# Varying a nanobody against 2-amino-4-hydroxy-6-hydroxymethyldihydropteridine pyrophosphokinase

The target was 2-amino-4-hydroxy-6-hydroxymethyldihydropteridine pyrophosphokinase from Prevotellaceae.

Target sequence: MHKIILSVGTNFNCEQNAKLVKEKLTEEINEIRFSENLLTEPIGEIKSNGKFLNFLVYGSTEKGVEQLVSILKQIETQCGNTKFLRDEGKIAMDIDLLKYDNQRFHESDWTRDYIVKLMKHFDK

Starting nanobody, numbered sequentially along the chain: QLQLVESGGGLVQAGGSMRLSCAASGSIADAEWGWHRQAPGKQRELVAAIVIENGQYDDSVKGRFTISRDNTKNTVYLQMNSLKVEDTAVYYCAWTDLTDDRAVYWGQGTQVTVSS

Folding the sequences together gives this model.
């Protein structure tokens, strides 16, 4: 079993898509845990359009990195990513592998405010 | 050439329902489908999109419209409930390949008119 951390983001049909992706990920990831949901927006202000809903996923898998990434891409598609949405800047589902055992991916993302904030939650 | 044929449009009273169909001229199992609309004097806008089974909806139609597909008929549907006058538009179906999303194929459009 390999320990993993995923990041999840959506800016379109967020409640529906967050629910669906959690169901799909639970089918694939052992001992799954979800962080709280976070709306990424300017500090001190809430905007109704274009906000991202983000959360982290922690768990374990028997799969290697390439097989896991392939499955995550299939789940993104199953959650409704389409060219039609992407062309309008709408992200139904975005799932990134951040950590696999001691290996990090998307290193530049690890310093983003929402990643740092949500990672503190998992450390507790 | 892939051809898309919309049908099911027409005149309907506000509060009514209507179902649009879009049939493709060939077998298309791995595809993304969209319904777009263009109201008079407006730009074409996305109404709903579907890949596999999960539909995605513009906020203006969420809860009232449902996109669905039948792969055995190579057909996608738009069920429109609780129709409003502002839903009046020409509705276009659109298709693109999941593996090559450079080309978008469009239907000819079908008029939906919602009267008050």
């Amino acid at each position: 079993m390999h320990k993993i951390i995923l990041s999840v983001g959506t800016n379109f049909n967020c409640e529906q898509n967050a629910k669906l992706v959690k169901e799909k990920l639970t089918e694939e990831i052992n001992e799954i845990r979800f962080s709280e949901n976070l709306l990424t927006e300017p500090i001190g202000e809430i905007k109704s359009n274009g906000k991202f809903l983000n959360f982290l996923v922690y768990g374990s898998t028997e799969k290697g990195v390439e097989q896991l990434v392939s499955i995550l891409k299939q789940i993104e598609t199953q959650c409704g990513n389409t060219k039609f949405l992407r062309d309008e800047g709408k992200i139904a589902m975005d799932i990134d592998l951040l950590k696999y055992d001691n290996q990090r991916f998307h290193e530049s993302d690890w310093t983003r405010d929402y990643i740092v904030k949500l990672m503190k939650h998992f450390d507790k | 050439q892939l051809q898309l044929v919309e049908s099911g449009g027409g005149l309907v009273q506000a509060g009514g329902s209507m179902r649009l169909s879009c049939a493709a001229s060939g077998s298309i199992a791995d595809a993304e489908w969209g319904w777009h609309r263009q109201a008079p004097g407006k730009q074409r806008e996305l109404v709903a999109a579907i890949v596999i089974e999960n539909g995605q909806y513009d906020d203006s139609v969420k809860g009232r419209f449902t996109i669905s597909r039948d792969n055995t008929k190579n057909t996608v549907y738009l069920q429109m409930n609780s129709l409003k006058v502002e839903d009046t538009a020409v509705y276009y179906c659109a298709w693109t390949d999941l593996t090559d999303d450079r080309a978008v194929y469009w239907g000819q459009g079908t008029q939906v008119t919602v009267s008050s």

Every structure and binding outcome here was computed rather than measured.

## Alanine in place of Thr96, glycine in place of Asp101

With alanine in place of Thr96 and glycine in place of Asp101, both in CDR3, the binder scored about level with the starting design. Ala96 still lay against the target's Phe84 but no longer reached Lys83. Gly101 gave up a salt bridge to the target's Arg86, while its backbone formed a hydrogen bond to Lys83 that may have offset the loss. The start remained the running best.

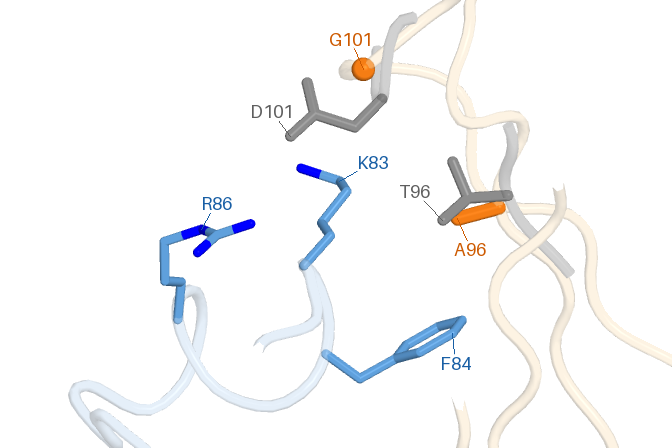
Alanine in place of Thr96 and glycine in place of Asp101, with old side chains gray, new ones orange and the target's Lys83, Phe84 and Arg86 blue. Each close-up shows one of several predicted models, with close polar atoms joined by dashes; some don't hold up in repeat predictions, and the text doesn't count them.

## Valine in place of Gln56, aspartate in place of Val104

Valine in place of Gln56 in CDR2, together with aspartate in place of Val104 in CDR3, was predicted to diminish binding. Gln56 had made hydrogen bonds to the target's Asn17 and the backbone of Cys79, and Val104 had rested on the target's Lys83 and Phe84. The mutant could not be placed reliably. Shortening the glutamine or putting a charge beside a hydrophobic ring could each have been costly.

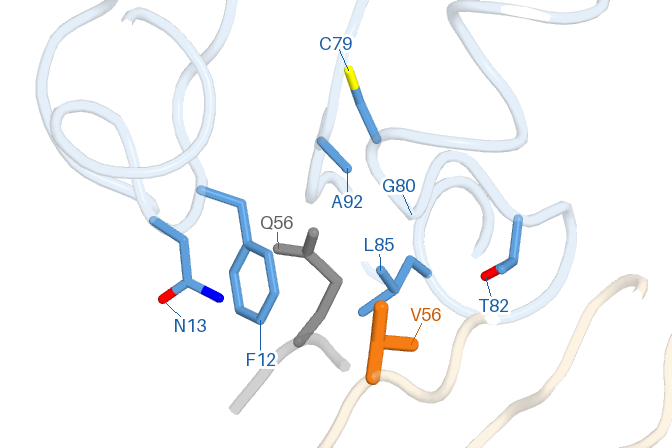
Valine in place of Gln56, near the target's Phe12, Asn13 and Cys79.

## Valine in place of Leu98

Computed binding hardly moved with valine in place of Leu98. This CDR3 leucine had only grazed the target's Thr77, and the shorter valine made no lasting contact, so there was probably little to lose.

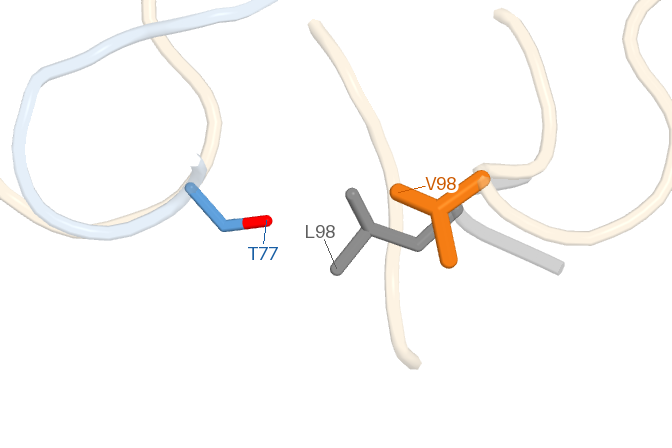
Valine in place of Leu98, beside the target's Thr77.

## Serine in place of Val51, methionine in place of Asp101

Serine in place of Val51 and methionine in place of Asp101 left predicted affinity about the same. In CDR2, Val51 had sat against the target's Thr77, Gly80 and Thr82, a patch the small, polar serine only brushed. Met101 lost the salt bridge to the target's Arg86 but stayed against Lys83 and added a backbone hydrogen bond to it. The binder's Asp58 also lost its salt bridge to the target's Lys90. The contacts did not explain why these losses were tolerated.

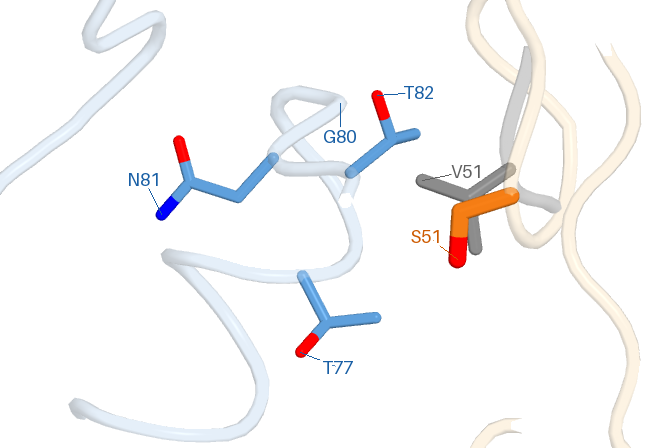
Serine in place of Val51, with the target's Thr77, Gly80, Asn81 and Thr82.

## Arginine in place of Glu32

The mutant with arginine in place of Glu32, in CDR1, scored below the running best. The glutamate had touched the target's Thr82 and Phe84 and hydrogen-bonded to the backbone of Lys83. No dependable pose emerged for arginine. A longer, positive side chain may have been hard to fit near the target's Lys83 and Arg86 in this design.

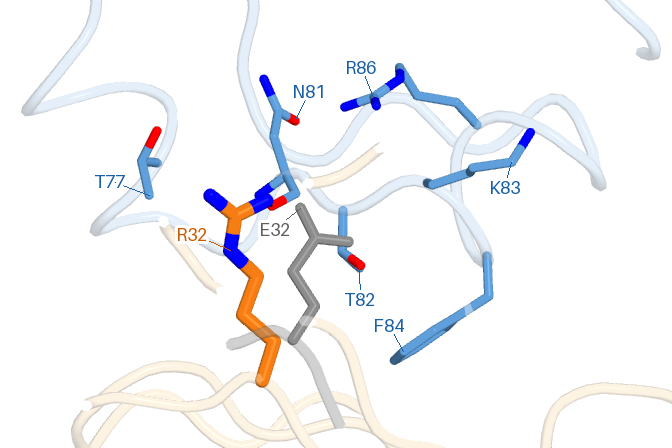
Arginine in place of Glu32, near the target's Thr82, Lys83, Phe84 and Arg86.

## Asparagine in place of Gly55

With asparagine in place of Gly55, in CDR2, the nanobody was about as likely to bind as before, by the model. Glycine's backbone hydrogen bond to the target's Gln16 gave way to a glancing contact, and the binder's Asn54 lost its bond to Gln16 too. New hydrogen bonds from the binder's Glu32 to the target's Thr82 and the backbone of Phe84 may have helped compensate.

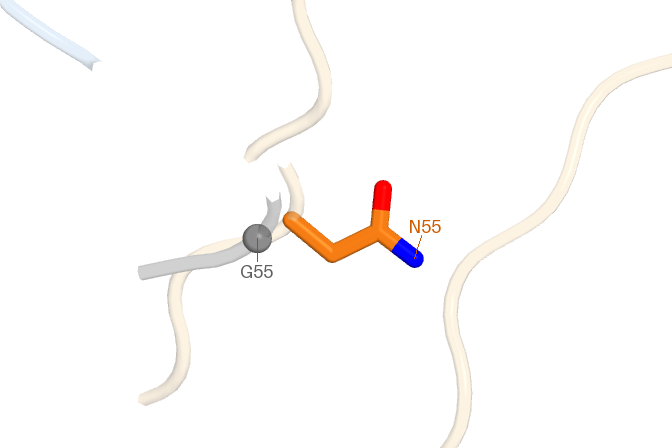
Asparagine in place of Gly55, with no target residue close enough to be drawn.

## Tyrosine in place of Asp101

Predicted affinity fell with tyrosine in place of Asp101. Aspartate had lain against the target's Lys83 and paired with Arg86, whereas the mutant's placement was uncertain. Lost charge alone seemed an unlikely cause, since mutants with glycine or methionine here had held level. The bulky, rigid ring may have been the difficulty.

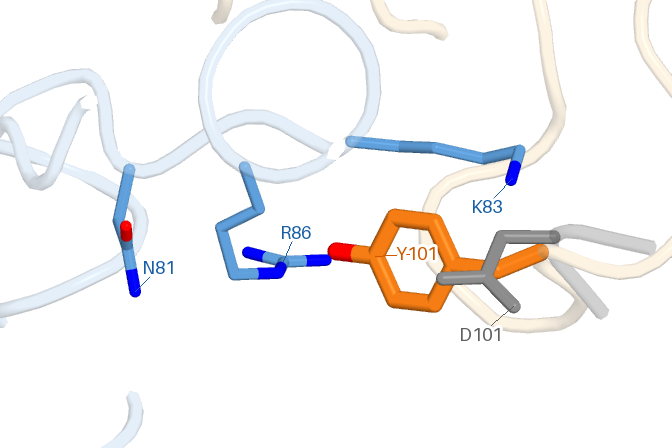
Tyrosine in place of Asp101, beside the target's Asn81, Lys83 and Arg86.

## Valine in place of Gln56

Valine in place of Gln56, this time alone, sent computed binding down. Besides making hydrogen bonds, glutamine had nestled among the target's Phe12, Asn13, Gly80, Leu85 and Ala92. The mutant gave no trustworthy pose, but valine, which is short and branches next to the backbone, plausibly could not fill that space. This change was harmful even without Asp104, whose own effect remained unknown.

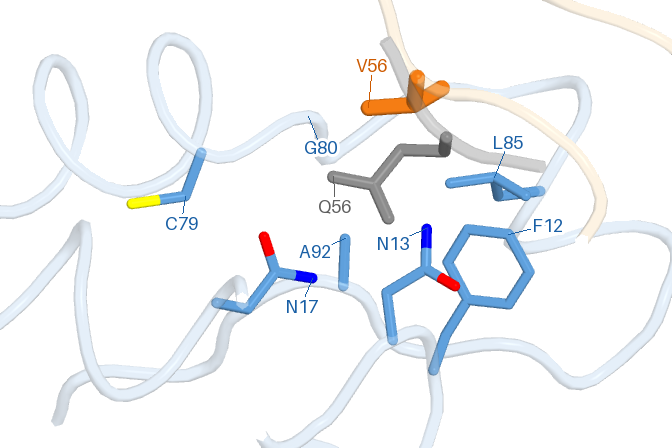
Valine in place of Gln56, among the target's Phe12, Asn13, Asn17, Leu85 and Ala92.

## Alanine in place of Gly55, threonine in place of Arg102

Alanine in place of Gly55 and threonine in place of Arg102, in CDR3, were together predicted to boost binding. Neither new residue touched the target consistently, so the effect was probably indirect. The binder's Asn54 traded its hydrogen bond to the target's Gln16 for one to the backbone of Gln78, and the target's Asn13 now bonded to the binder's Gln56 instead of the backbone of Tyr57. The credit could not be divided from this mutant, and both changes were carried into the new running best.

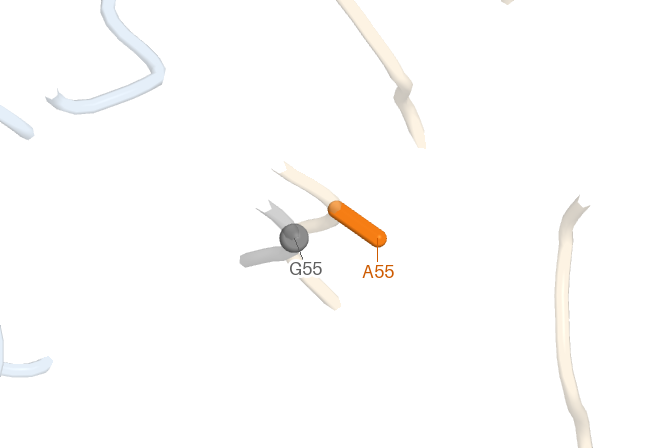
Alanine in place of Gly55, with no target residue near enough to appear.

## Arginine in place of Glu32, alongside Ala55 and Thr102

On the new running best, arginine in place of Glu32 made predicted affinity rise. Arg32 lay along the target's Thr77 and Thr82 and hydrogen-bonded to the backbone of Asn81, despite the like charge of Arg86 nearby. In the binder's framework, His36 gained a hydrogen bond to the target's Glu88, and Leu46 reached the target's Phe12 and Lys90, although some CDR2 contacts were lost.

The same change had hurt the starting design, which suggests that Ala55, Thr102 or both allowed a fit with room for arginine. A rejected change can deserve another test once the sequence around it differs. Arg32 was kept.

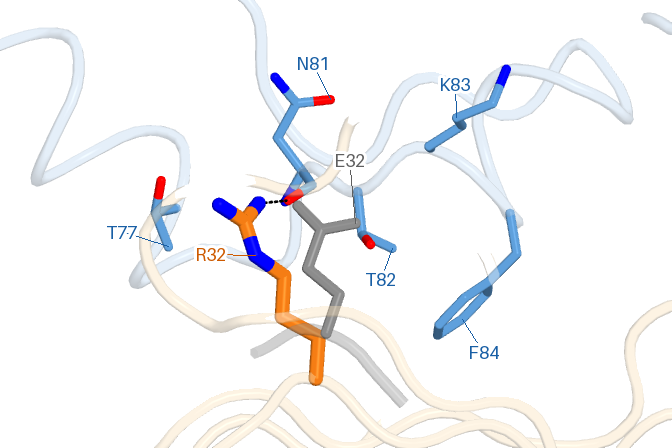
Arginine in place of Glu32, with the target's Thr77, Asn81 and Thr82.

## Glycine in place of Ala55

Restoring glycine in place of Ala55 gave a mutant that scored far below the running best. Ala55 had by now formed a backbone hydrogen bond to the target's Gln16, and glycine kept it, so the contacts did not account for the drop. The reversal did show that alanine mattered in this design, perhaps because it restricts a backbone that glycine leaves flexible.

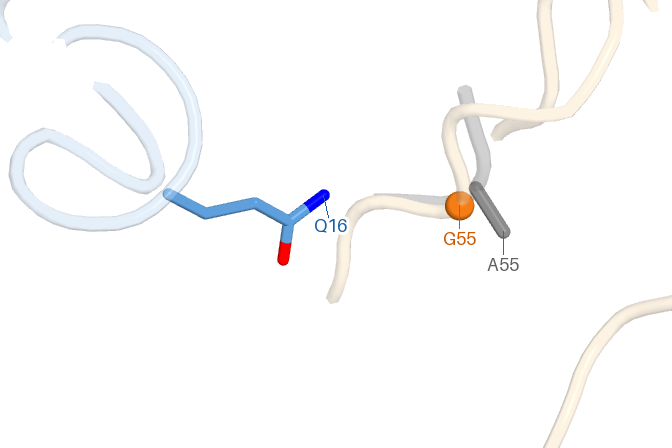
Glycine in place of Ala55, next to the target's Gln16.

## Serine in place of Asp101

Computed binding went down sharply with serine in place of Asp101. The aspartate had rested on the target's Lys83, hydrogen-bonded to its backbone and formed a salt bridge with Arg86. The mutant had no well-defined pose. The negative charge may have become more important now that the binder's Arg32 also sat near the target's Arg86.

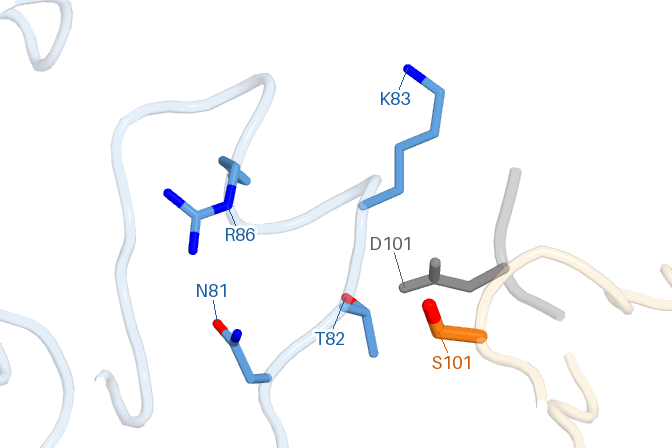
Serine in place of Asp101, near the target's Lys83 and Arg86.

## Histidine in place of Gln56

Histidine in place of Gln56 made the nanobody far less likely to bind, by the model. In the running best, glutamine touched the target's Phe12 and hydrogen-bonded to Asn17. Histidine met the target's Phe12 and Asn13 and bonded to the backbone of Cys79 instead. Meanwhile, the binder's Asn54 lost its hold on the target's Asn17 and Leu20, so the ring may have made its own contacts at a neighbor's expense.

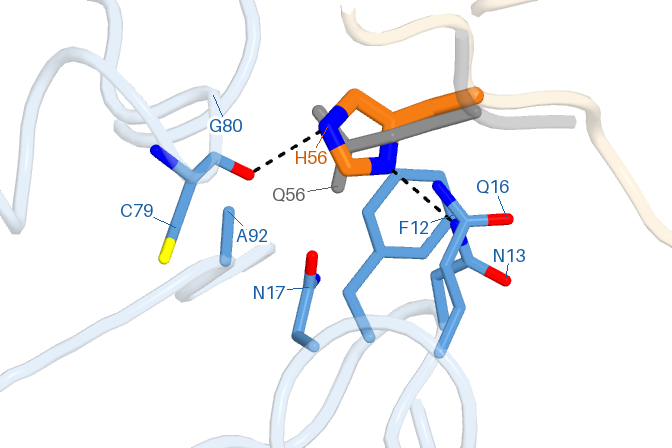
Histidine in place of Gln56, with the target's Phe12, Asn13, Asn17 and Cys79.

## Leucine in place of Thr96, glycine in place of Asp101

Predicted affinity fell steeply with leucine in place of Thr96 and glycine in place of Asp101. Thr96 had hydrogen-bonded to the target's Thr82 and touched Phe84, while Asp101 had engaged the target's Lys83 and Arg86. The mutant could not be positioned with confidence. Glycine had been tolerated earlier alongside Ala96, so the cause may have been leucine's bulk, a greater need for aspartate in this design, or both.

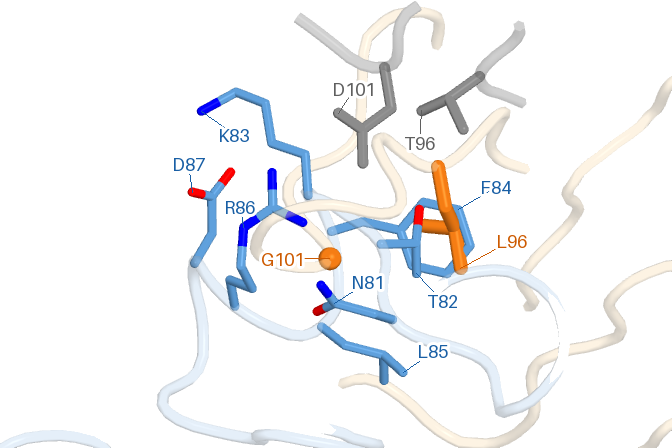
Leucine in place of Thr96 and glycine in place of Asp101, laid onto the earlier design's pose by the target's Thr82, Lys83, Phe84 and Arg86.

## Tyrosine in place of Gln56

Tyrosine in place of Gln56 was predicted to diminish binding greatly. It removed the amide that had bonded to the target's Asn17, and no reliable complex resulted. Taken with histidine, this suggested that the space beside the target's Phe12 was poorly shaped for a ring.

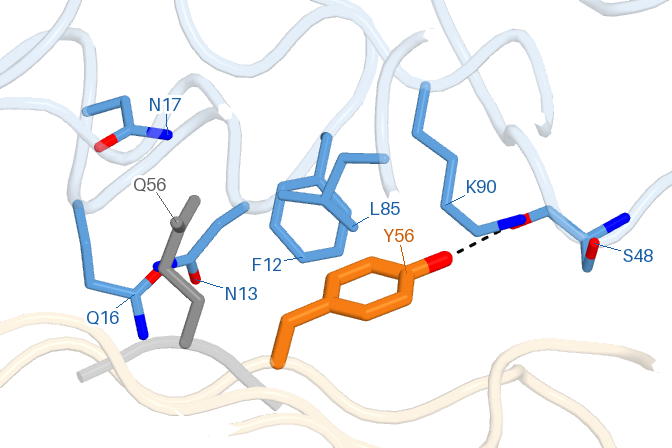
Tyrosine in place of Gln56, near the target's Phe12, Asn13 and Asn17.

## Leucine in place of Gln56

With leucine in place of Gln56, computed binding went up. Leucine gave up the hydrogen bond to the target's Asn17 but settled against both Phe12 and Asn13. It is close to glutamine in size, reaches farther than valine and has no rigid ring, so it probably supplied hydrophobic surface in a shape the site could accept. Leu56 joined the running best.

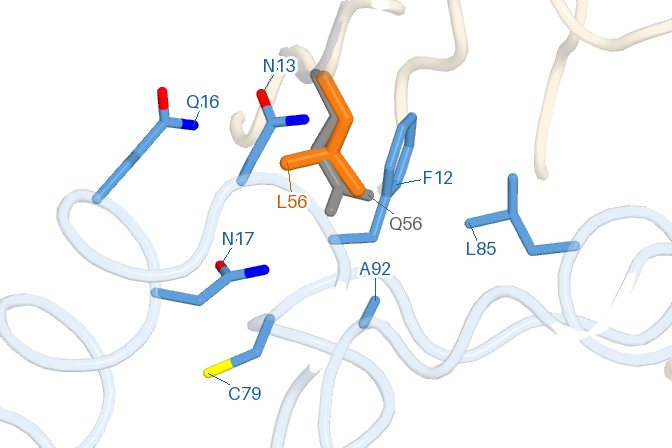
Leucine in place of Gln56, with the target's Phe12, Asn13 and Asn17.

## Methionine in place of Asn54, threonine in place of Leu56

The CDR2 mutant with methionine in place of Asn54 and threonine in place of Leu56 scored far below the running best. Asn54 had hydrogen-bonded to the target's Gln16, Asn17 and the backbone of Cys79, while touching Leu20. Methionine lacks the amide for that network, and threonine has the short, branched shape of valine. Either could have been responsible, and the pose was too uncertain to say more.

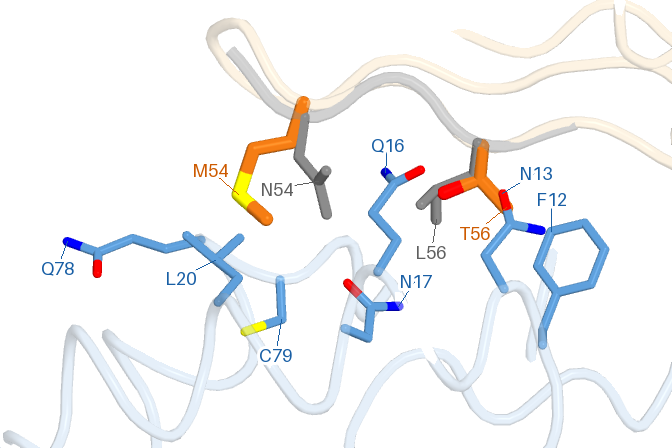
Methionine in place of Asn54 and threonine in place of Leu56, laid onto the earlier design's pose by the target's Phe12, Gln16, Asn17 and Cys79.

## Arginine in place of Asn54

Arginine in place of Asn54 caused a large fall in predicted affinity. It still bonded to the target's Gln16 and Asn17 and touched Leu20, but lost both the packing and the hydrogen bond at Cys79. The binder's Ala55 also let go of the target's Gln16, as did Arg32 of the target's Thr77. The compact asparagine seemed able to link these parts of the target in a way the long arginine could not.

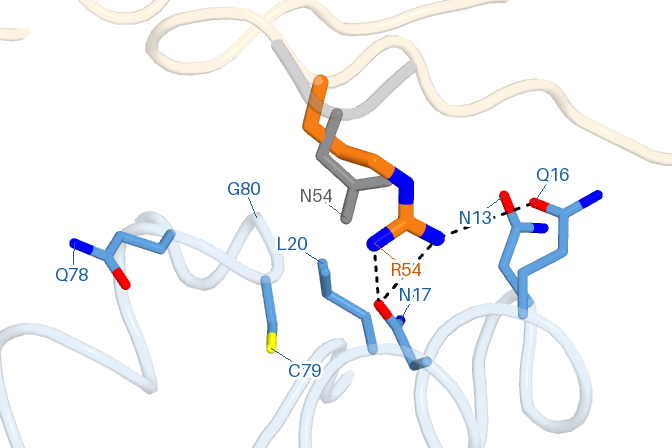
Arginine in place of Asn54, among the target's Gln16, Asn17, Leu20 and Cys79.

## Isoleucine in place of Ala55, tyrosine in place of Leu56

With isoleucine in place of Ala55 and tyrosine in place of Leu56, the nanobody was much less likely to bind, by the model. Ala55 had bonded through its backbone to the target's Gln16, and Leu56 had covered the target's Phe12 and Asn13. The mutant found no convincing placement. Tyrosine had already fared badly at position 56, so this result said little about isoleucine.

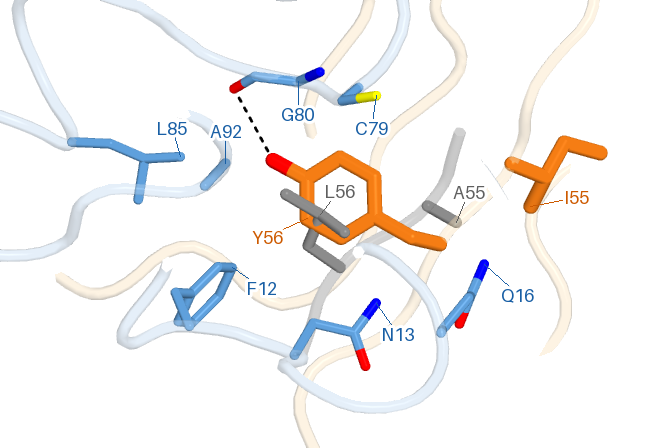
Isoleucine in place of Ala55 and tyrosine in place of Leu56, near the target's Phe12, Asn13 and Gln16.

## The final design and what the target wants

The best design overall carried arginine in place of Glu32, alanine in place of Gly55, leucine in place of Gln56 and threonine in place of Arg102. It scored far above the start, and its interface was predicted with confidence.

Final sequence: QLQLVESGGGLVQAGGSMRLSCAASGSIADARWGWHRQAPGKQRELVAAIVIENALYDDSVKGRFTISRDNTKNTVYLQMNSLKVEDTAVYYCAWTDLTDDTAVYWGQGTQVTVSS

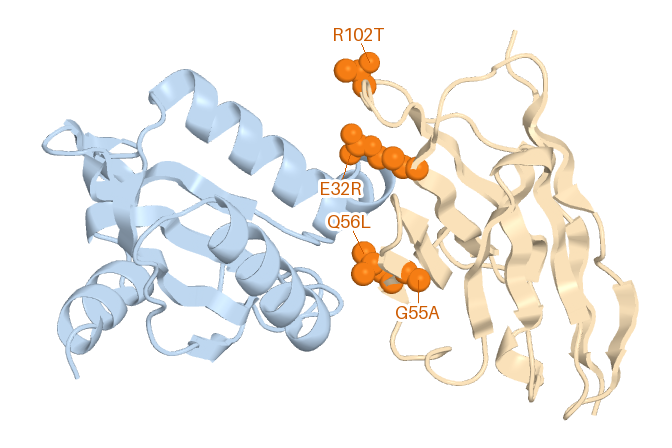
The final complex, with the target pale blue, the binder pale orange and the side chains that differ from the start as orange spheres.

In the binder's CDR2, the predictions favored a compact amide at position 54, where asparagine linked the target's Gln16 and Asn17 to Cys79. They preferred alanine to glycine at position 55, and a medium-sized hydrophobic leucine at position 56 against the target's Phe12 and Asn13.

The target's Phe84 was the center of a packing cluster formed by the binder's His36, Leu46, Ala49, Ala94, Thr96 and Val104, mostly small or hydrophobic side chains, though none was changed alone. Nearby, the predictions favored a negative aspartate at binder position 101, facing the target's Lys83 and Arg86. They favored arginine at position 32 only once Ala55 and Thr102 were present, and the contribution of Thr102 itself was never isolated.

The predictions argued against rings or short, branched side chains at binder position 56, long ones at position 54, and giving up Ala55 or Asp101 once Arg32 was in place.